# Tuning a minibinder against a KANL3/Tex30 hydrolase-like protein

The target is a KANL3/Tex30 alpha/beta hydrolase-like domain-containing protein from Gammaproteobacteria, and the sequence here may cover just one domain of it. The binding site consists mostly of loops rich in proline, lysine and arginine, with a few residues from neighboring helices. The binder is a helical miniprotein of 75 residues.

Target sequence: MGIPCHRATFSVDMSNVYLLHGSGAGHGSAFLQVFKRELEALLNTSVTPITMAYMQEIEKTGKKRPPPRLPKLVTEVGDTIDKEAPVVLIGKSMGSRIIAELCQSHNVKACVALGFPFYPAKKEDKHRLENLQSSGAVPYLVCQGTRDSLGAIEWVARQTLPNNVNLHWIEGADHDFNVLKRYNRSQDLVIKELAKVSADFIASQDTNS

Starting binder: QSFFDVLAEMLFENKDDQKFLRDILGDGEDDEIEAFKKLIKDSKSAEEVMEKLGVPKKNYKVMKKVIDYFEDFYI

Predicted starting complex, target first:
């Protein structure tokens, strides 16, 4: 009777923030290292990288290994996260698909996708809107390059996205957030924008600020 | 153990299906993986990929599972 409801409030300071890598590169990538550092400074809290087992093996041996299928990745990552504790989940590419599914089983307060892979390249009919819908009512930010071959603005703008999904477009960026040279923007500046937008989105969910 | 060996064991329990996958796709050197990605990307359907590879019709279900895997993680 006197036990407080652990889901009554959300605070960034009291929540664990996790960062998941994409299919092809772990947390040794410059992109993820810069993003993590920028985000930690903005949130004034640690961001914990999760390296999936197949990627640990790649890093250990230097040999390519196929990731397990998505449900096994979801189970594996979910098993490393306390189911009751409020968490914020951030995923690059493949990682963004995993965190959408974790909303079904964990106390997820916000999600950020760094390039959601809406469909396989050139195969829009195999879209993954149902995967994104698994995030339910959890606030979910998608940061997306307008030239992302896995989710270009022309296709995405025509879709009815789930009500909890918010879009932030990076003009001229591809799936790795590289911009064409004519945009005169370094990738570091794009990553700083991604971190700022992510931090603002996460903070906007905080019930104690 | 090669990339396609690991993938075959992950996707299939049946040893004949595993052997078929290794026979049709090879050992999984980087250039073989990239060639297979390109074939999938440049084809209109899984059926077109399978026709280009000369996959026997009896193996279409097995091969479609592999193609779908690649579309999830590499395409």
């Amino acid at each position: 009777m006197g036990i407080p409801c652990h889901r009554a409030t959300f605070s960034v300071d009291m929540s664990n923030v996790y960062l998941l890598h994409g299919s092809g590169a772990g947390h040794g990538s410059a992109f993820l290292q810069v993003f993590k550092r920028e985000l930690e400074a903005l949130l004034n809290t640690s961001v914990t990288p999760i390296t999936m087992a197949y990627m640990q093996e790649i890093e250990k041996t230097g040999k390519k290994r196929p990731p397990p299928r998505l449900p096994k990745l979801v189970t594996e990552v979910g098993d490393t996260i306390d189911k009751e504790a409020p968490v914020v989940l951030i995923g690059k590419s493949m990682g963004s698909r995993i965190i959408a599914e974790l909303c079904q089983s964990h106390n997820v307060k916000a999600c950020v996708a760094l390039g959601f892979p809406f469909y396989p390249a050139k195969k829009e009919d195999k879209h993954r809107l149902e995967n994104l819908q698994s995030s339910g009512a959890v606030p979910y930010l998608v940061c997306q390059g307008t030239r992302d071959s896995l989710g270009a603005i022309e296709w995405v703008a025509r879709q009815t996205l789930p009500n909890n999904v918010n879009l932030h477009w990076i003009e001229g960026a591809d799936h790795d957030f590289n911009v064409l040279k004519r945009y005169n923007r370094s990738q570091d500046l794009v990553i700083k924008e991604l971190a700022k937008v992510s931090a603002d989105f996460i903070a906007s969910q905080d019930t104690n600020s | 153990q090669s990339f396609f060996d690991v993938l075959a064991e992950m996707l299939f329990e049946n040893k004949d299906d595993q052997k078929f996958l290794r026979d049709i796709l090879g050992d999984g050197e980087d250039d073989e993986i990239e060639a297979f990605k390109k074939l999938i990307k440049d084809s209109k359907s899984a059926e077109e990929v399978m026709e280009k590879l000369g996959v026997p019709k009896k193996n279409y279900k097995v091969m479609k599972k592999v193609i779908d895997y690649f579309e999830d993680f590499y395409i």

Each step mutates the template, meaning the best design so far. All structures and binding outcomes here come from prediction, and none has been measured.

## Around the target's Lys64 and Arg69

Step 1 is Glu34Asp, and the resulting complex is predicted to hold about as tightly as the template's. In helix 3 of the binder, Glu34 forms a salt bridge with the target's Lys64. Aspartate is one carbon shorter but keeps both the charge and the bridge. Elsewhere, binder Ile75 loses its contact with target Pro120 and its backbone hydrogen bond to Ala121, at no evident cost. The template stays as it is.

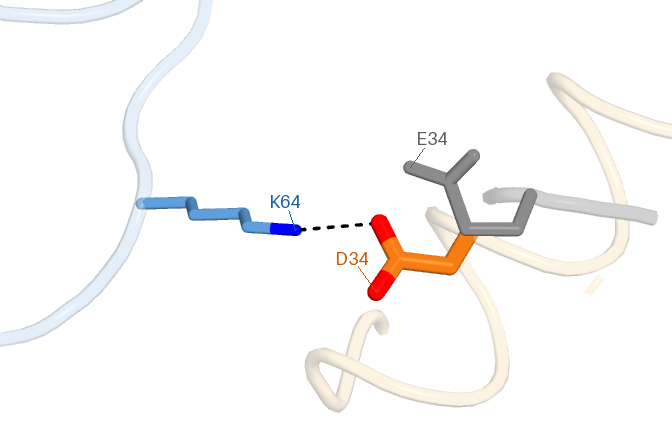
Glu34Asp beside target Lys64, with the old side chain in gray, the new one in orange and the target in blue. The close-ups each come from a single predicted structure, whose polar contacts are dashed; a bond that most other predictions lack is treated as absent in the text.

Step 2, Leu11Arg, has a strongly unfavorable predicted effect on binding. Leu11, in the binder's helix 1, rests against the target's Arg69, whereas the variant cannot be placed on the target with confidence. A likely reason is repulsion, since the mutation brings a positive charge up to an arginine. Leucine stays.

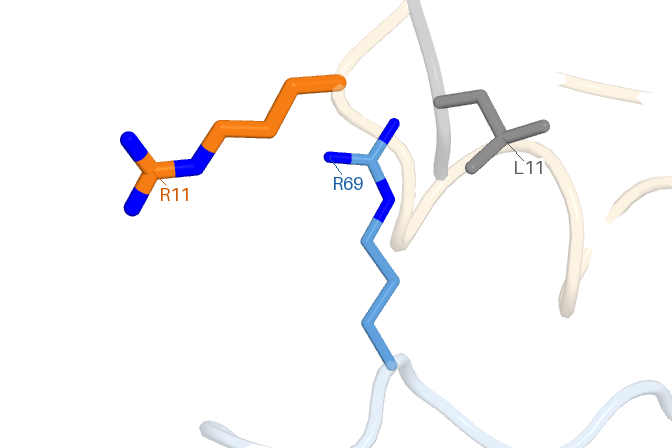
Leu11Arg near target Arg69, with the variant laid onto the template's pose.

Step 3 tries Glu34His, which is expected to be about as good a binder as the template. Histidine gives up the salt bridge to target Lys64 and finds no lasting partner, while binder Lys41 gains a contact with target Ala121. The bridge therefore looks dispensable, as charge pairs exposed to water often are. The template keeps Glu34.

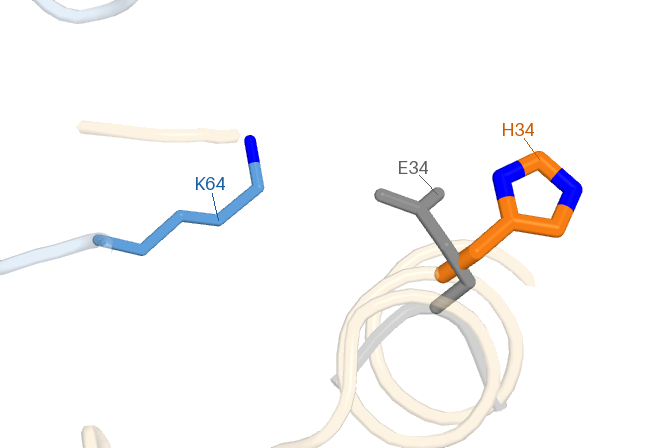
Glu34His, shown with the target's Lys64.

Step 4 is Glu34Gln/Asp72Gln, and next to the template this variant is modelled to bind far worse. It has no reliable binding pose. Both acids become neutral amides, so binder position 34 can no longer form a salt bridge with target Lys64, nor position 72, in helix 5, with target Arg97 and Arg128. Because position 34 tolerates losing its charge in step 3, suspicion falls on Asp72Gln, although that mutation is not tested alone. Neither is kept.

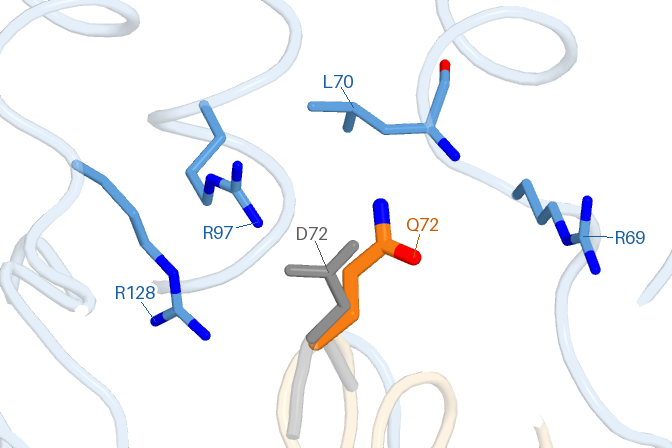
Asp72Gln among the target's Arg69, Leu70, Arg97 and Arg128.

## Helices 1 and 3 and the loop beyond

Step 5 is Phe3Ile, and its computed outcome is a large loss of binding. The binder's Phe3, in helix 1, lies across target Lys64, Arg65 and Pro66, and with isoleucine there no convincing complex emerges. Isoleucine is still hydrophobic, so the loss suggests that size and shape matter: a broad, flat ring suits proline and the long carbon stems of lysine and arginine. The mutation is dropped.

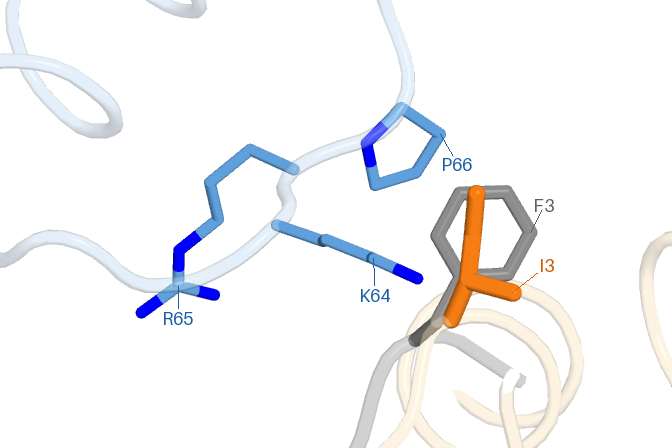
Phe3Ile beside the target's Lys64, Arg65 and Pro66.

In step 6, Phe3His gives a complex predicted to be much weaker than the template's. Again the binder has no dependable pose. Histidine offers the same stretch of target a flat ring, but a smaller and more polar one, so aromatic character alone seems insufficient. The binder keeps Phe3.

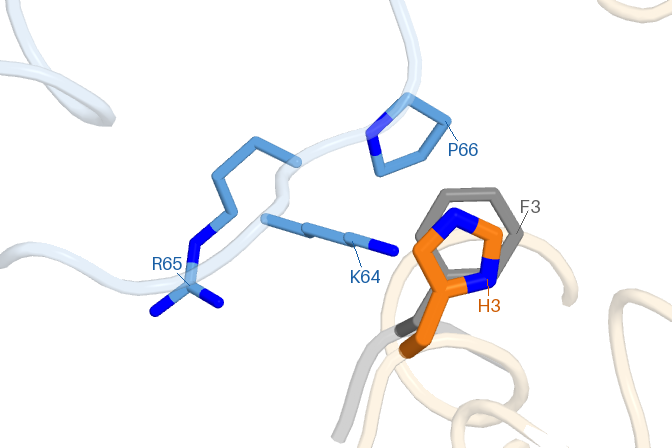
Phe3His, with target residues Lys64, Arg65 and Pro66.

Step 7 is Ser43Asn, and the predicted effect is favorable for binding. This binder residue sits in the loop after helix 3 and makes a backbone hydrogen bond with target Lys123 both before and after the change. The contacts thus do not explain the gain, though asparagine may suit the loop's shape better. The Ser43Asn variant becomes the template.

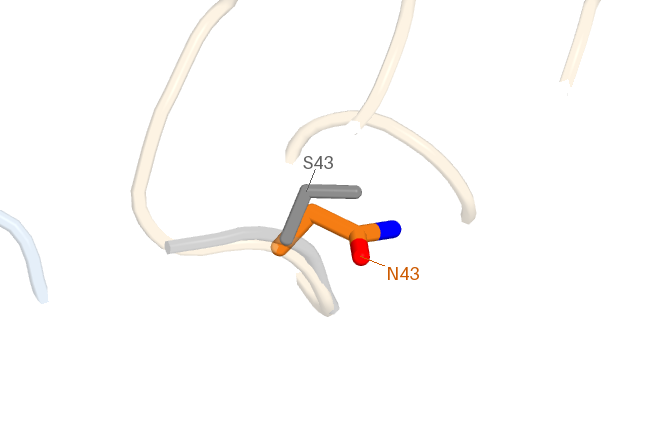
A close-up of Ser43Asn, with no target residue near enough to be drawn.

Step 8 combines Leu7Ile/Ile33Tyr, and versus the template the prediction is a roughly equal binder. Isoleucine at binder position 7 touches target Pro66, as leucine does. In helix 3, Ile33 only grazes target Lys64, while the larger tyrosine settles against it. Meanwhile binder Met10 loses contact with target Pro67, binder Asp30 loses target Lys64, and binder Lys65 comes near the like-charged target Arg69. These shifts may cancel out, and the template is unchanged.

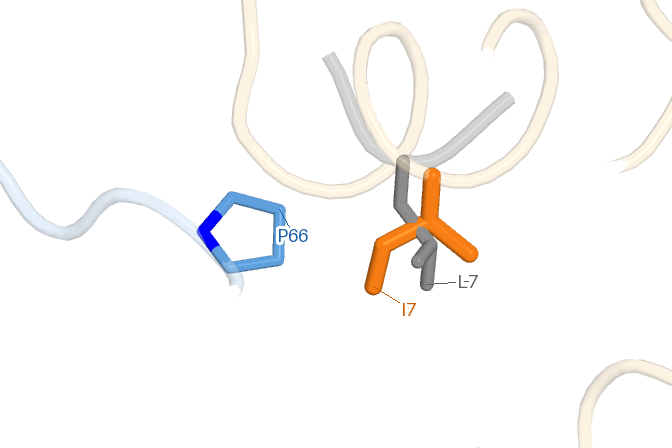
Leu7Ile next to the target's Pro66.

## Helices 1 and 5 against the proline-bearing loops

Step 9 is Phe3Leu/Glu71Leu, which is expected to bind the target far worse than the template does. In helix 5, the binder's Glu71 lies against target Pro120 and Lys123, forms salt bridges with Lys123 and Lys126, and makes a backbone hydrogen bond with Arg128. The variant lacks both that charge and the ring at binder position 3, and it finds no trustworthy pose. Either mutation could be responsible, and both are discarded.

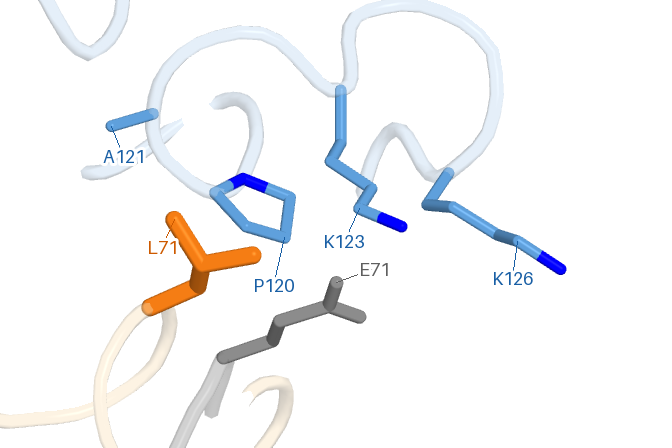
Glu71Leu with the target's Pro120, Ala121, Lys123 and Lys126.

For step 10, Val6Gln, the computed outcome is essentially no change in binding. Val6, in the binder's helix 1, sits against target Arg65 and Pro66. Glutamine keeps those contacts and adds a hydrogen bond to Arg65, while binder Asp30 slips away from target Lys64. A new hydrogen bond often gains little when it only replaces bonds to water, which may be the case here. Valine remains.

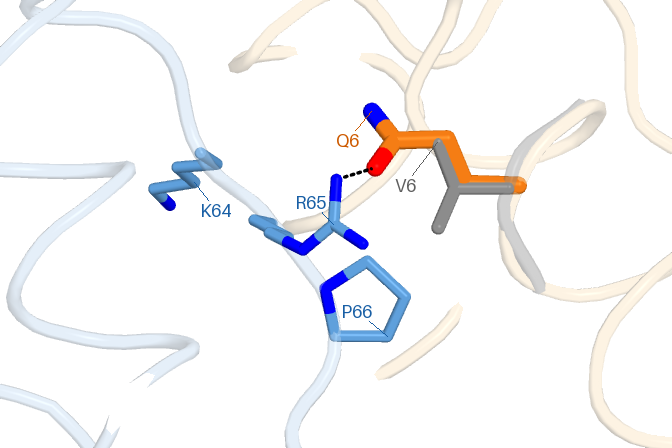
Val6Gln alongside target Lys64, Arg65 and Pro66.

Step 11 is Leu7Asn/Tyr69Ile, and the complex is predicted to hold much less tightly than the template's. Binder residues Leu7 and Tyr69 both touch target Pro66, and Tyr69, in helix 5, also contacts target Pro67 and hydrogen bonds to its backbone. Asparagine makes position 7 polar, isoleucine removes the ring and hydroxyl at position 69, and the binder's placement becomes uncertain. Poorer coverage of the prolines is a plausible cause, but the blame cannot be divided. The template stands.

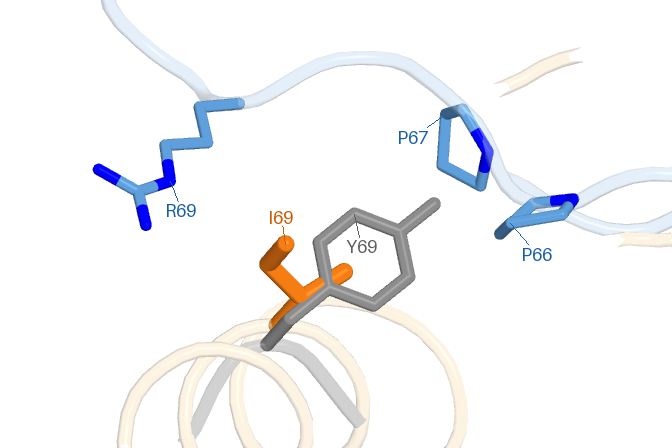
Tyr69Ile near the target's Pro66, Pro67 and Arg69.

Step 12, Tyr69His, has a favorable modelled effect on binding. Histidine preserves the hydrogen bond to the backbone of target Pro67, but its packing moves along the target loop, from Pro66 and Pro67 to Pro68 and Arg69. Binder Leu11 also gains a backbone hydrogen bond with target Arg69. The smaller ring may fit this loop more comfortably while still supplying a hydrogen bond donor. His69 joins Asn43 in the template.

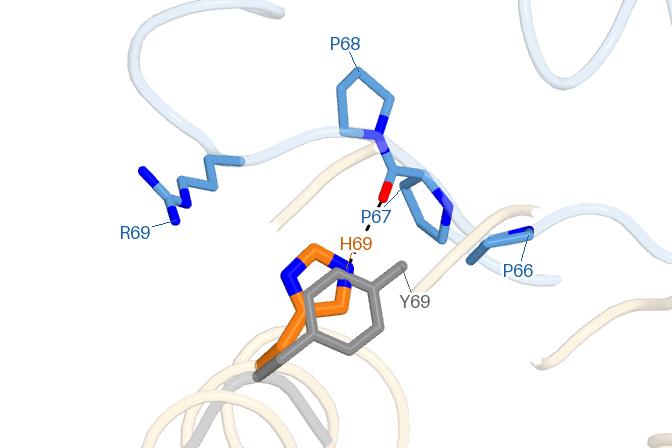
Tyr69His along the target's Pro66, Pro67, Pro68 and Arg69.

## The binder's C-terminal end and its surroundings

Step 13 is Glu71Asp/Ile75Gln, and versus the template it is predicted to be a much weaker binder. One mutation shortens the acid that pairs with target Lys123 and Lys126. The other puts a polar side chain at the binder's tail, where Ile75 leans on target Pro120. No clear binding pose results, and this pair alone cannot show which change matters. Neither is carried forward.

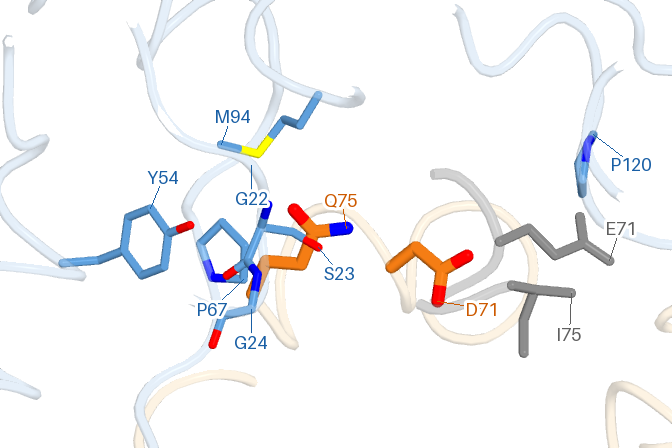
Glu71Asp/Ile75Gln laid onto the template's pose, with target residues including Ser23, Pro67, Met94 and Pro120.

Step 14 takes Glu71Asp alone, and next to the template it too is computed to bind far worse. Even with Ile75 in place, the binder lacks a reliable pose, so this mutation is enough to account for the loss in step 13. Since the charge is unchanged, reach is the likely issue. Glutamate's extra carbon may let it lie along target Pro120, Lys123 and Lys126 while meeting the lysines' charged tips. The same shortening is harmless at binder position 34, which shows how much a conservative swap depends on its setting. The template retains Glu71.

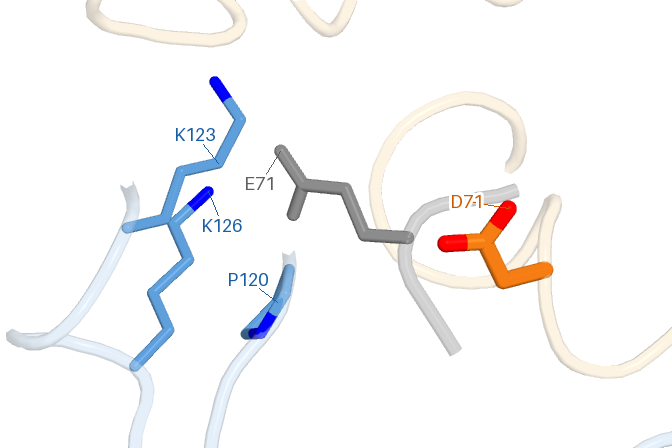
Glu71Asp laid onto the template's pose, beside target Pro120, Lys123 and Lys126.

Step 15 is Met50Ile/Phe73Met, and the predicted outcome is an improvement in binding. Binder position 50, in helix 4, has no persistent target contact with either side chain. In helix 5, binder Phe73 touches the target's Ser23, Pro67, Pro68, Arg69, Leu73 and Met94, with a backbone hydrogen bond to Ser23. Methionine instead nestles against target Arg69, Leu70 and Met94. Binder Asp72 gains backbone hydrogen bonds with target Arg97 and Arg128, while binder Leu11 loses its contacts with target Arg69.

A flexible methionine may let the neighboring aspartate seat better, or isoleucine may help the binder's own fold. The mutations arrive together, so neither can take the credit alone. Both enter the template.

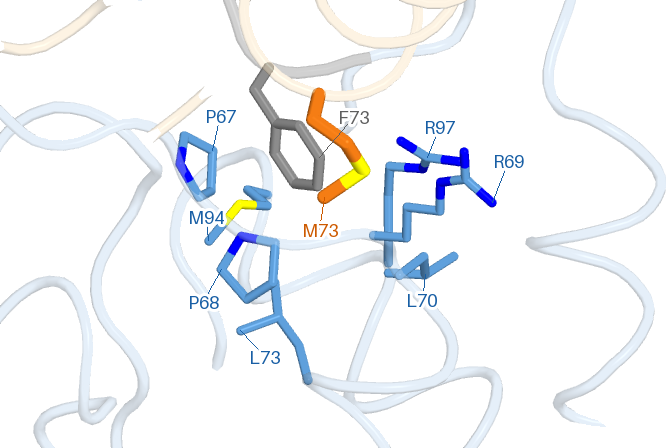
Phe73Met among target residues including Arg69, Leu70, Leu73, Met94 and Arg97.

Step 16 applies Val6Gln to this template, and the complex is predicted to bind less tightly. Like valine, glutamine contacts target Arg65 and Pro66, but the hydrogen bond seen in step 10 is absent. A polar amide may break even here when it finds a partner and carry a cost when it does not. The same mutation can evidently fare differently as the rest of the binder changes. Val6 stays.

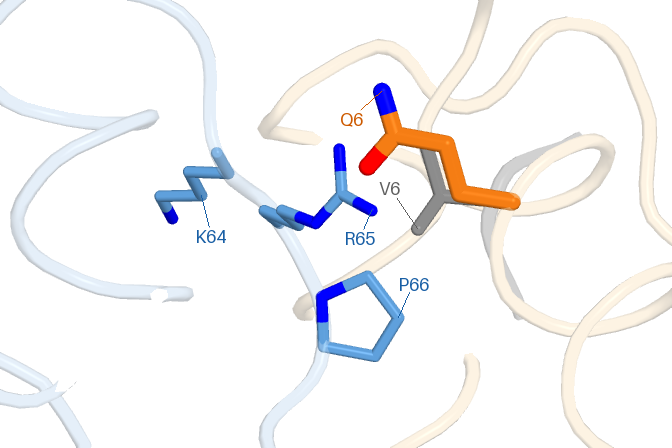
Val6Gln beside the target's Lys64, Arg65 and Pro66.

## The whole interface

The best design carries Ser43Asn/Met50Ile/Tyr69His/Phe73Met. It is predicted to bind far better than the starting design, and its interface is modelled with confidence.

Final binder: QSFFDVLAEMLFENKDDQKFLRDILGDGEDDEIEAFKKLIKDNKSAEEVIEKLGVPKKNYKVMKKVIDHFEDMYI

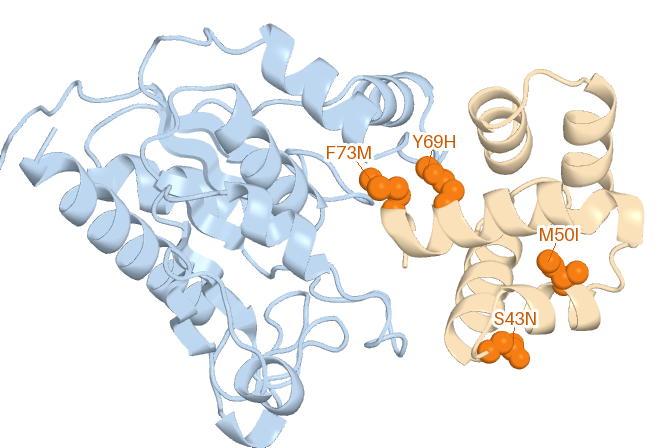
The final complex, with the target in pale blue, the binder in pale orange and the side chains that differ from the start as orange spheres.

Against this target, the predictions favor a binder that covers the proline-rich loop and offers well-placed acids to the basic residues nearby. Over the target's Lys64 to Pro68, that means a large nonpolar ring at binder position 3, supported by hydrophobic side chains at 6, 7 and 10. At binder position 69, histidine is preferred to tyrosine and retains the hydrogen bond to the target's backbone.

Among the binder's acids, position 71 needs the full length of glutamate, apparently to reach target Lys123 and Lys126. Binder Asp72 probably matters too, through target Arg97 and Arg128, whereas the charge at position 34 is optional. The predictions also favor asparagine at binder position 43, and methionine at 73 together with isoleucine at 50. They argue against shrinking the binder's Phe3, shortening its Glu71, leaving an unpartnered polar group at position 6, or placing a positive charge at position 11, beside the target's Arg69.